Researcher: The target is a DUF6985 domain-containing protein from an unclassified Methylomonas, possibly just one domain of it: MLEINQIRVDDDVLSSVINETFLSDSKKIDIFIEAERFDNIDAEVSRFLDAVNYFISHKEGIEKLVIDKAFEYYCDNVLTKKLLYEQVFEITIDPLSLAEEVGRLIRLVKIYIDLETDCPSNMGLSFDCYWDPEHGLGIKLRNLNECEIGGRYCFSIKSHE

The starting nanobody, numbered sequentially along its chain, is: QVQLVESGGRLVQTGGSLRLSCAASGDTDNIKFIGWFRQAPGKEREFVAAIDLDNGYTYYADSVAGRFTISRDNAKNTVALQMNSLKPEDTAIYYCAALVLESDGTVTVYWGQGTQVTVSS

Here is the predicted structure of the unmutated complex.
């Protein structure tokens, strides 16, 4: 669980690093966590801590949702364009027999927390992915049953106009 | 069948800018990628830039990243390549290409006629 003294407070952001397994049973990785600051530092720090600890406490449920959504995305958006990826970008794109196999193609790098809500499950997950190193993969959680999928930055807290 | 018409190729000075345009017509609903390739004299055709029409992601060869920008206008079926900070090494015939994934899983590439870009030193 993250403690308050592990949160870095800057003018623009709250940040921390956690060391956890994600999609891999045997190796812990560093996961960077950021949230854009607004006005009320005490409330913002409390919400940041709640969100990080929500992620840690619900990690298995989040992993399952990520696998299901990333596998769906891979089958619908990557495999259907296999020959295009291979010819244009020189990347080998293979079919996957099991949804869990997609976990070997992605790596969680960063989490973006939305401090404007009281809901600790509202977070954006940013992944490096094998088939698109430039754009990566992003998954925005609403809860353990609902999420959105896109590029690694499409769910960052800072809005793009 | 897909028809592609390029425009905008001309002579420019080193450091200059140029905008190429590609208009797609015909059976455009099944185009998955549209983009630009180029071929300099005595060299093989090389990838320059592409846009994925399903998700809007753009892709660039390393040699042009940061200098060229690909964009589209869905209302006009037009793809443009904005070329900035041009170098003599950018001199080539630029081809628009549309990549179609056929129902049998094969890939068909439709090419435009090409437009000459010449960058003088």
């Amino acid at each position: 669980m993250l403690e308050i003294n592990q949160i870095r407070v800057d003018d623009d952001v709250l940040s921390s690093v956690i060391n956890e397994t994600f999609l891999s049973d045997s190796k812990k990785i560093d996961i960077f966590i950021e949230a854009e600051r607004f006005d009320n530092i005490d409330a913002e720090v409390s919400r940041f801590l709640d969100a990080v600890n929500y992620f840690i406490s619900h990690k298995e449920g989040i992993e399952k949702l990520v696998i299901d959504k990333a596998f769906e995305y891979y089958c619908d958006n990557v495999l259907t364009k296999k020959l295009l990826y291979e010819q244009v970008f020189e990347i080998t794109i293979d079919p996957l027999s099991l949804a869990e196999e997609v976990g070997r193609l992605i790596r969680l790098v960063k989490i973006y927390i939305d401090l404007e809500t009281d809901c600790p499950s509202n977070m954006g997950l940013s992944f490096d992915c094998y088939w698109d190193p430039e754009h990566g993969l992003g998954i925005k959680l609403r809860n353990l049953n609902e999420c959105e999928i896109g590029g690694r930055y499409c769910f960052s807290i800072k809005s793009h106009e | 069948q897909v028809q592609l018409v390029e425009s905008g190729g001309r002579l420019v000075q080193t450091g200059g800018s140029l905008r190429l345009s590609c208009a797609a017509s015909g059976d455009t609903d099944n185009i998955k990628f549209i983009g630009w390739f180029r071929q300099a004299p005595g060299k093989e055709r090389e990838f320059v830039a592409a846009i994925d029409l399903d998700n809007g992601y753009t892709y660039y060869a390393d040699s042009v990243a940061g200098r060229f920008t690909i964009s589209r206008d869905n209302a006009k079926n037009t793809v443009a390549l904005q070329m900035n900070s041009l170098k003599p090494e950018d001199t080539a015939i630029y081809y628009c290409a549309a990549l179609v994934l056929e129902s049998d899983g094969t890939v068909t590439v439709y090419w435009g006629q090409g437009t000459q870009v010449t960058v003088s030193s």

Modeller: Every structure and outcome here is predicted by a model, not measured in an experiment.

Researcher: Is p.Asp54Gly, in the binder's CDR2, a predicted improvement over the starting design?

Modeller: No, it's a predicted step backward. The mutation removes a negative charge and makes the backbone more flexible. Neither design settles reliably on the target, so I can't tie the result to a contact.

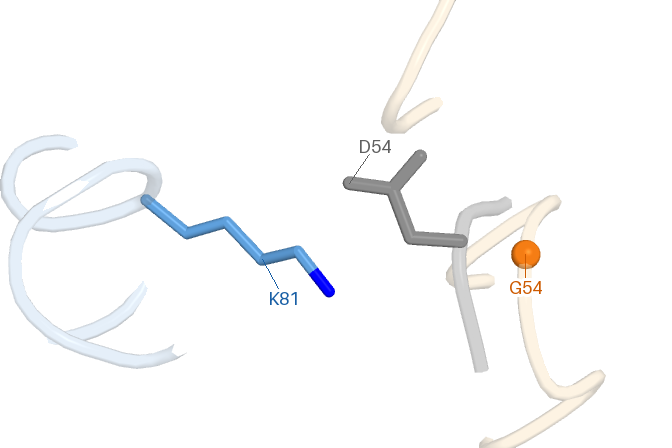
The p.Asp54Gly site with target Lys81, the old side chain in gray, the new residue in orange and the target in blue. Here and below, any dashes link polar atoms that lie close in one sampled model; the text goes by what most predictions agree on, which may be fewer bonds.

Researcher: Would you expect p.Tyr59Val, also in CDR2, to loosen the binder's hold?

Modeller: Yes, the predicted hold loosens. Valine keeps some hydrophobic character but lacks tyrosine's ring and hydroxyl. With placement uncertain before and after, what those groups meet is unclear.

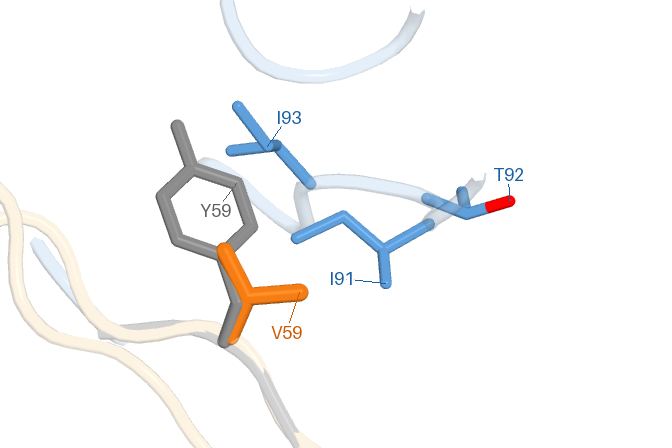
The p.Tyr59Val site with target Ile91, Thr92 and Ile93, the old binder overlaid on the new pose.

Researcher: Assess whether p.Leu99Pro in CDR3 damages binding.

Modeller: It does; predicted binding suffers. Proline restricts the backbone and has no amide hydrogen to donate, which may distort the base of the loop. There are no dependable contacts to test that against.

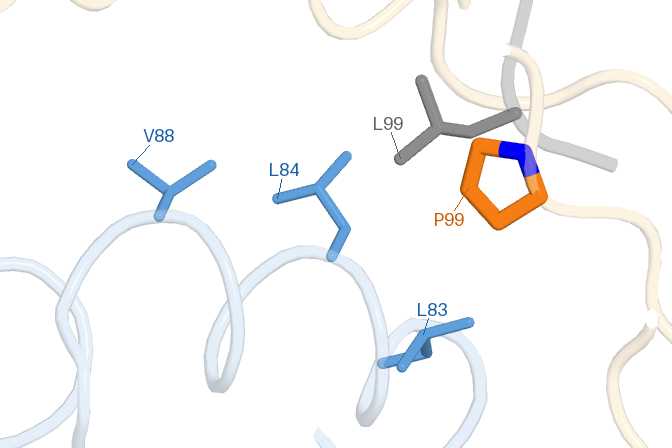
The p.Leu99Pro site with target Leu83, Leu84 and Val88.

Researcher: What verdict would you give p.Asp52Trp in CDR2?

Modeller: Unfavourable; predicted binding goes down. A small acid becomes a bulky aromatic, so either charge or size could matter. Neither version docks convincingly.

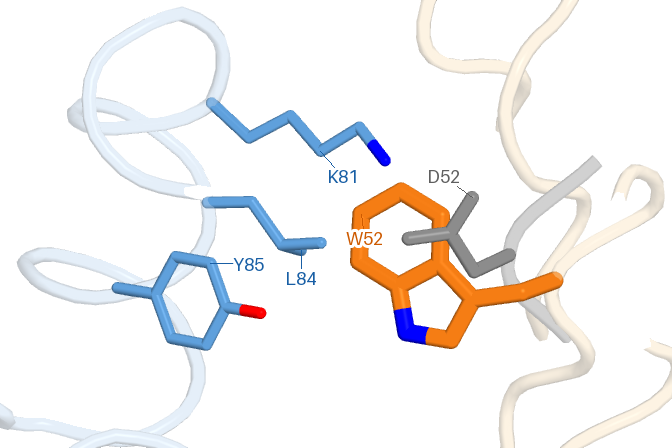
The p.Asp52Trp site with target Lys81, Leu84 and Tyr85.

Researcher: Does p.Tyr59Asp disrupt the binder's association with the target?

Modeller: Yes, modelled association is disrupted. Aspartate, like valine, is shorter than tyrosine and has no ring. That shared loss may be the cause, though the pose is too uncertain to show it.

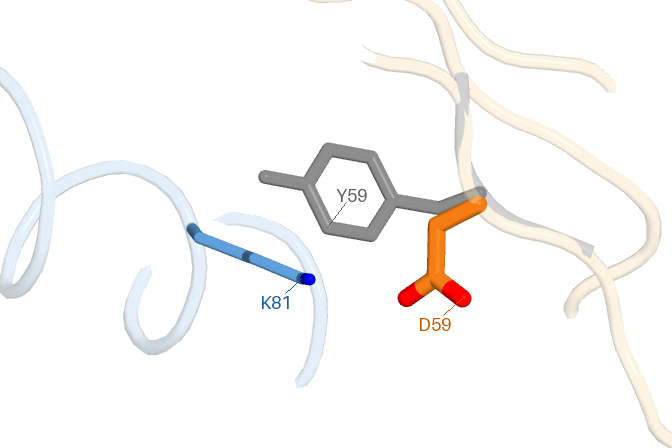
The p.Tyr59Asp site with target Lys81, the old binder overlaid on the new pose.

Researcher: Is predicted binding better after p.Tyr57Gly in CDR2, or not?

Modeller: Not better; it's predicted to be worse. The whole aromatic side chain goes and the loop gains freedom, but there is no trustworthy interface in which to trace the effect.

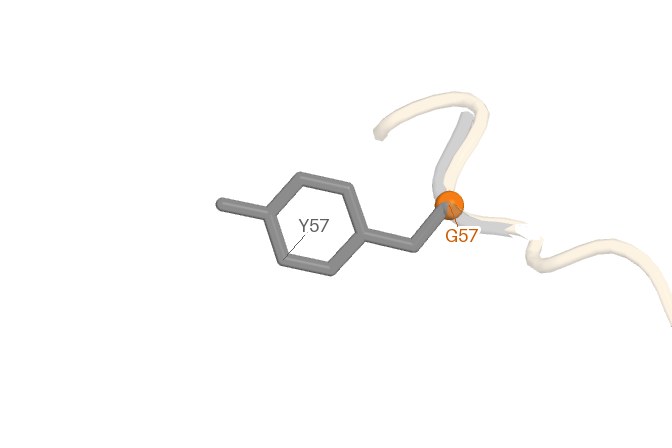
The p.Tyr57Gly site, the old binder overlaid on the new pose, with no target residue near enough to draw.

Researcher: Does p.Asn55Arg in CDR2 improve on the parent?

Modeller: No, the prediction is another step backward. A short neutral amide gives way to a long, positive side chain. The binder's position stays unresolved, leaving the result unexplained.

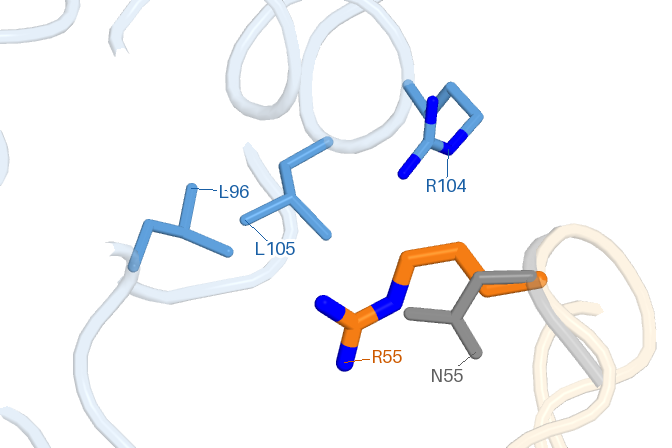
The p.Asn55Arg site with target Leu96, Arg104 and Leu105, the old binder overlaid on the new pose.

Researcher: Would you expect p.Lys32Asp in CDR1 to loosen the hold?

Modeller: Yes, it loosens in the prediction. This reverses the charge and shortens the side chain, and without a reliable pose I can't separate the two. The parent is still the starting design.

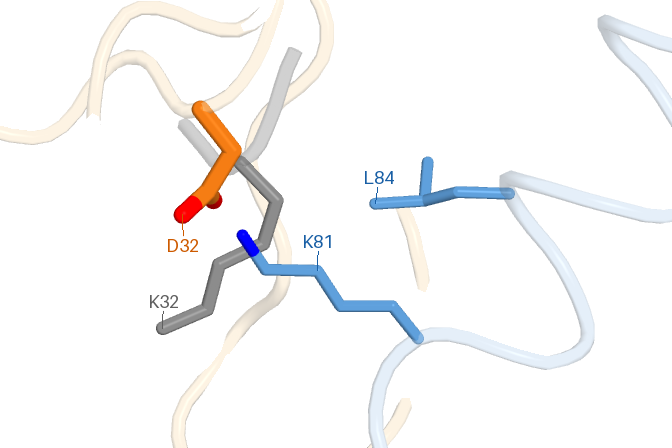
The p.Lys32Asp site with target Lys81 and Leu84.

Researcher: Assess whether p.Leu53Ser in CDR2 damages binding.

Modeller: It doesn't; predicted binding improves greatly, and this mutant becomes the parent. The binder now takes up a definable position, yet Ser53 makes no consistent contact with the target, so the benefit appears indirect. A small polar residue may let CDR2 adopt a more suitable shape than leucine does.

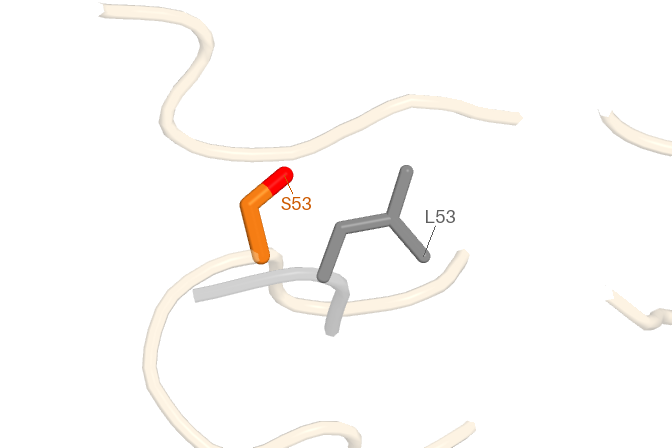
The p.Leu53Ser site, with no target residue near enough to draw.

Researcher: What is your verdict on p.Leu99Gln in CDR3?

Modeller: Favourable; predicted binding goes up, and the mutation is kept alongside Ser53. Leu99 rests against target Leu83. Gln99 instead lies against target Thr80 and Lys81 and hydrogen-bonds to the backbone of Leu83, something leucine's side chain cannot do. The binder's Lys32 also gains contact with Thr80, and its framework Phe37 with Leu83. The gain may come from the new bond, from this resettling, or both.

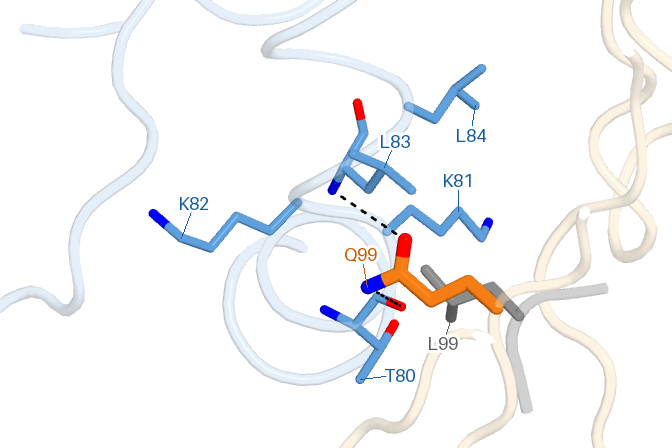
The p.Leu99Gln site with target Thr80, Lys81, Lys82, Leu83 and Leu84.

Researcher: Does p.Lys32Leu disrupt association?

Modeller: Yes, predicted association is disrupted. Lys32 sits against target Thr80 and Lys81, close to the latter's positive charge. Leucine keeps both contacts and removes that potential repulsion. But although binder Tyr57 gains target Gly151, Phe37 loses target Leu83, Phe47 loses Gln87 and Gln99 loses Lys81. Since aspartate also does worse here, lysine's long reach and amino group may be worth more than the charge conflict costs.

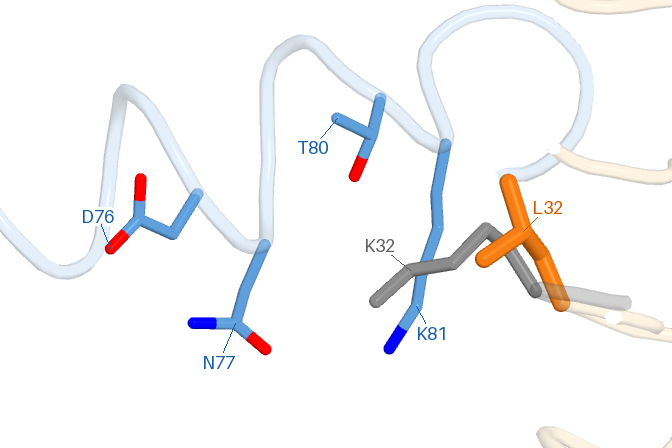
The p.Lys32Leu site with target Asp76, Asn77, Thr80 and Lys81.

Researcher: Is binding expected to be better after p.Ala50Gly in CDR2, or not?

Modeller: It's expected to be worse. Ala50 just grazes target Leu84, and glycine has no lasting contact. That is little to lose, so the methyl group may also matter for steadying the binder's own strand.

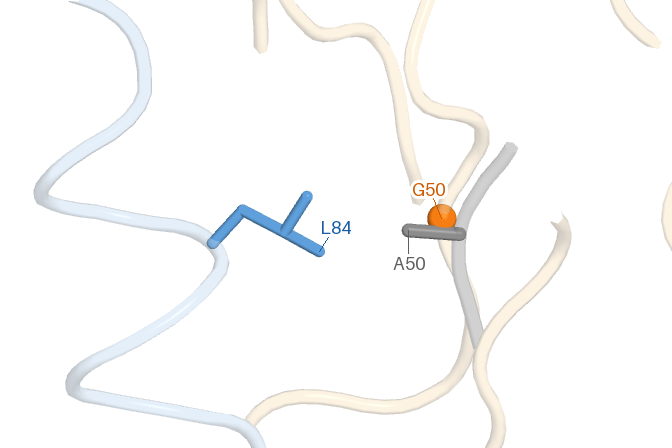
The p.Ala50Gly site with target Leu84.

Researcher: Is p.Gln99Gly an improvement over the parent?

Modeller: Yes, a predicted improvement, and Gly99 is carried forward with Ser53. Glycine gives up glutamine's contacts with target Thr80 and Lys81 and its hydrogen bond to Leu83, and has no stable contact of its own. Binder Leu101 loses Thr80 too. In exchange, framework Phe47 meets target Leu84 and Tyr57 meets Gly151.

So the hydrogen bond is dispensable. With proline worse than leucine, glutamine better and glycine better still, I infer that room and flexibility here help the surrounding residues seat themselves.

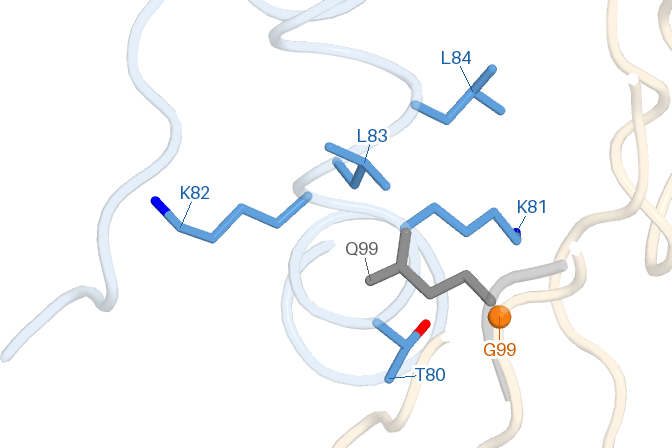
The p.Gln99Gly site with target Thr80, Lys81, Lys82, Leu83 and Leu84.

Researcher: Would you expect p.Asp52Glu to loosen the hold?

Modeller: Yes, the predicted hold loosens sharply. Asp52 lies against target Lys81 and forms a salt bridge with it. Glutamate keeps both interactions, touches target Leu84 and hydrogen-bonds to Tyr85, while binder Leu101 regains Thr80 and Lys32 is no longer near Lys81's charge. However, the longer side chain brings its acid close to the target's negative Asp132, and binder Asp54 loses its own salt bridge to Lys81. Those costs seem to outweigh the added contacts.

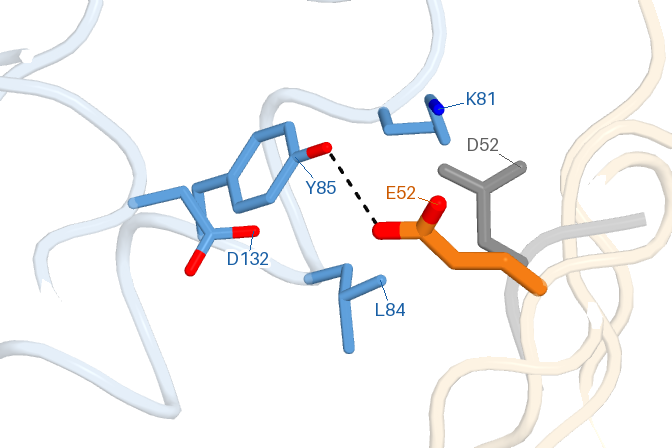
The p.Asp52Glu site with target Lys81, Leu84, Tyr85 and Asp132.

Researcher: Assess whether p.Asp52His damages binding.

Modeller: It does; predicted binding suffers badly. Histidine lacks the negative charge that pairs Asp52 with target Lys81, and the mutant can no longer be placed reliably. Taken with tryptophan and glutamate, this suggests the position needs a side chain that is both short and acidic.

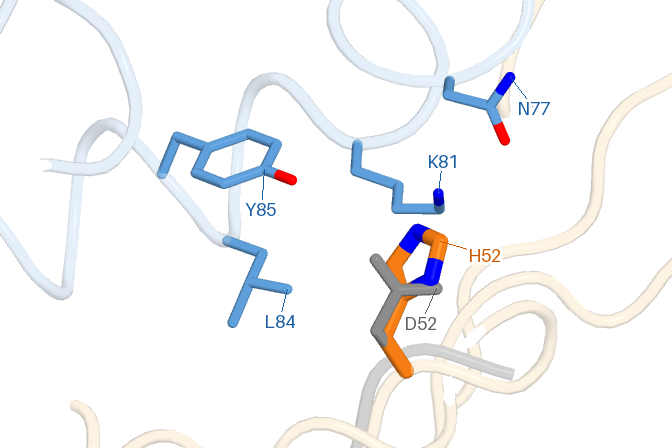
The p.Asp52His site with target Asn77, Lys81, Leu84 and Tyr85, the mutant overlaid on the parent's pose.

Researcher: What verdict would you give p.Tyr59Thr?

Modeller: Strongly unfavourable; predicted binding falls a long way. In the parent, Tyr59 nestles among target Leu84, Tyr85, Val88, Phe89, Asp132 and His135, and hydrogen-bonds to Asp132. With threonine, the pose becomes uncertain. It has a hydroxyl too, but is probably too short to fill that space or reach the acid.

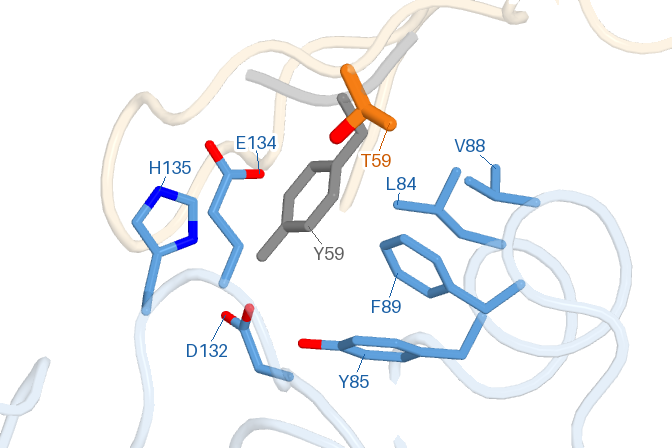
The p.Tyr59Thr site with target Leu84, Tyr85, Val88, Phe89, Asp132, Glu134 and His135.

Researcher: Does p.Tyr59Lys disrupt association?

Modeller: Yes, modelled association is severely disrupted. Lysine forms a salt bridge with target Asp132, hydrogen-bonds to His135 and still touches Leu84 and Val88. But it loses tyrosine's contact with Tyr85 and Phe89, and binder Tyr57 loses both its packing and its backbone hydrogen bond with target Gly151. Lys32 again moves clear of Lys81's charge, without rescuing the mutant. A good charge partner apparently cannot replace the ring, which fits the results for valine, aspartate and threonine.

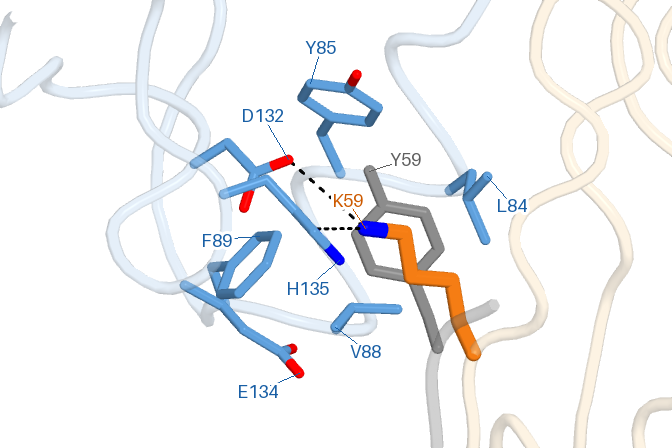
The p.Tyr59Lys site with target Leu84, Tyr85, Val88, Phe89, Asp132, Glu134 and His135.

Researcher: Which design comes out best overall?

Modeller: The one carrying p.Leu53Ser and p.Leu99Gly. Its predicted binding is far better than the starting design's, though confidence in the interface is only moderate. Its sequence is: QVQLVESGGRLVQTGGSLRLSCAASGDTDNIKFIGWFRQAPGKEREFVAAIDSDNGYTYYADSVAGRFTISRDNAKNTVALQMNSLKPEDTAIYYCAAGVLESDGTVTVYWGQGTQVTVSS

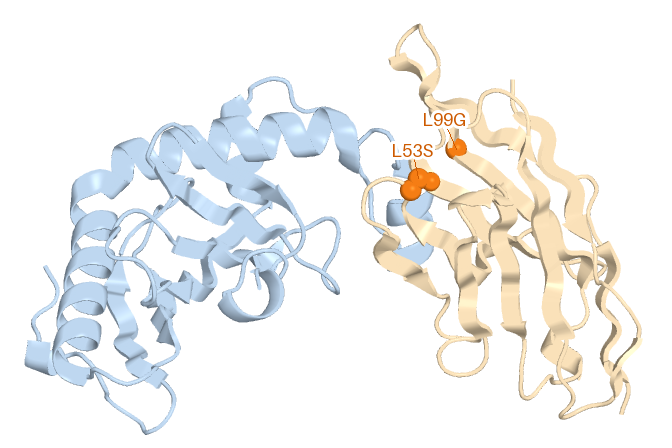
The whole final complex, with the target in pale blue, the binder in pale orange and the residues that differ from the start as orange spheres.

Researcher: What does this target want from a binder?

Modeller: The predictions favour hydrophobic, largely aromatic cover for the target's helical Leu83, Leu84, Tyr85, Val88 and Phe89. Binder Tyr59 is central, offering a ring to that patch and a hydrogen bond to Asp132. Tyr57 extends the interface to target His135 and Gly151. Phe33, Phe37, Phe47 and Val109 add cover around Leu83 and Leu84, and Val107 meets Thr80, although no mutant tests these residues.

At the target's loop residue Lys81, the predictions favour short acids, with binder Asp52 and Asp54 both forming salt bridges. Lysine is preferred at 32, where it lies along Thr80 and Lys81 and hydrogen-bonds to the backbone of target Asp76. Small residues suit 53 and 99, apparently by letting others fit, while 50 does better with alanine than glycine.

The predictions argue against removing the ring at 57 or 59, lengthening or neutralising the acid at 52, and placing proline at 99 or arginine at 55. They also warn against judging a mutation by the bonds it adds, because what happens to the neighbouring contacts can matter more.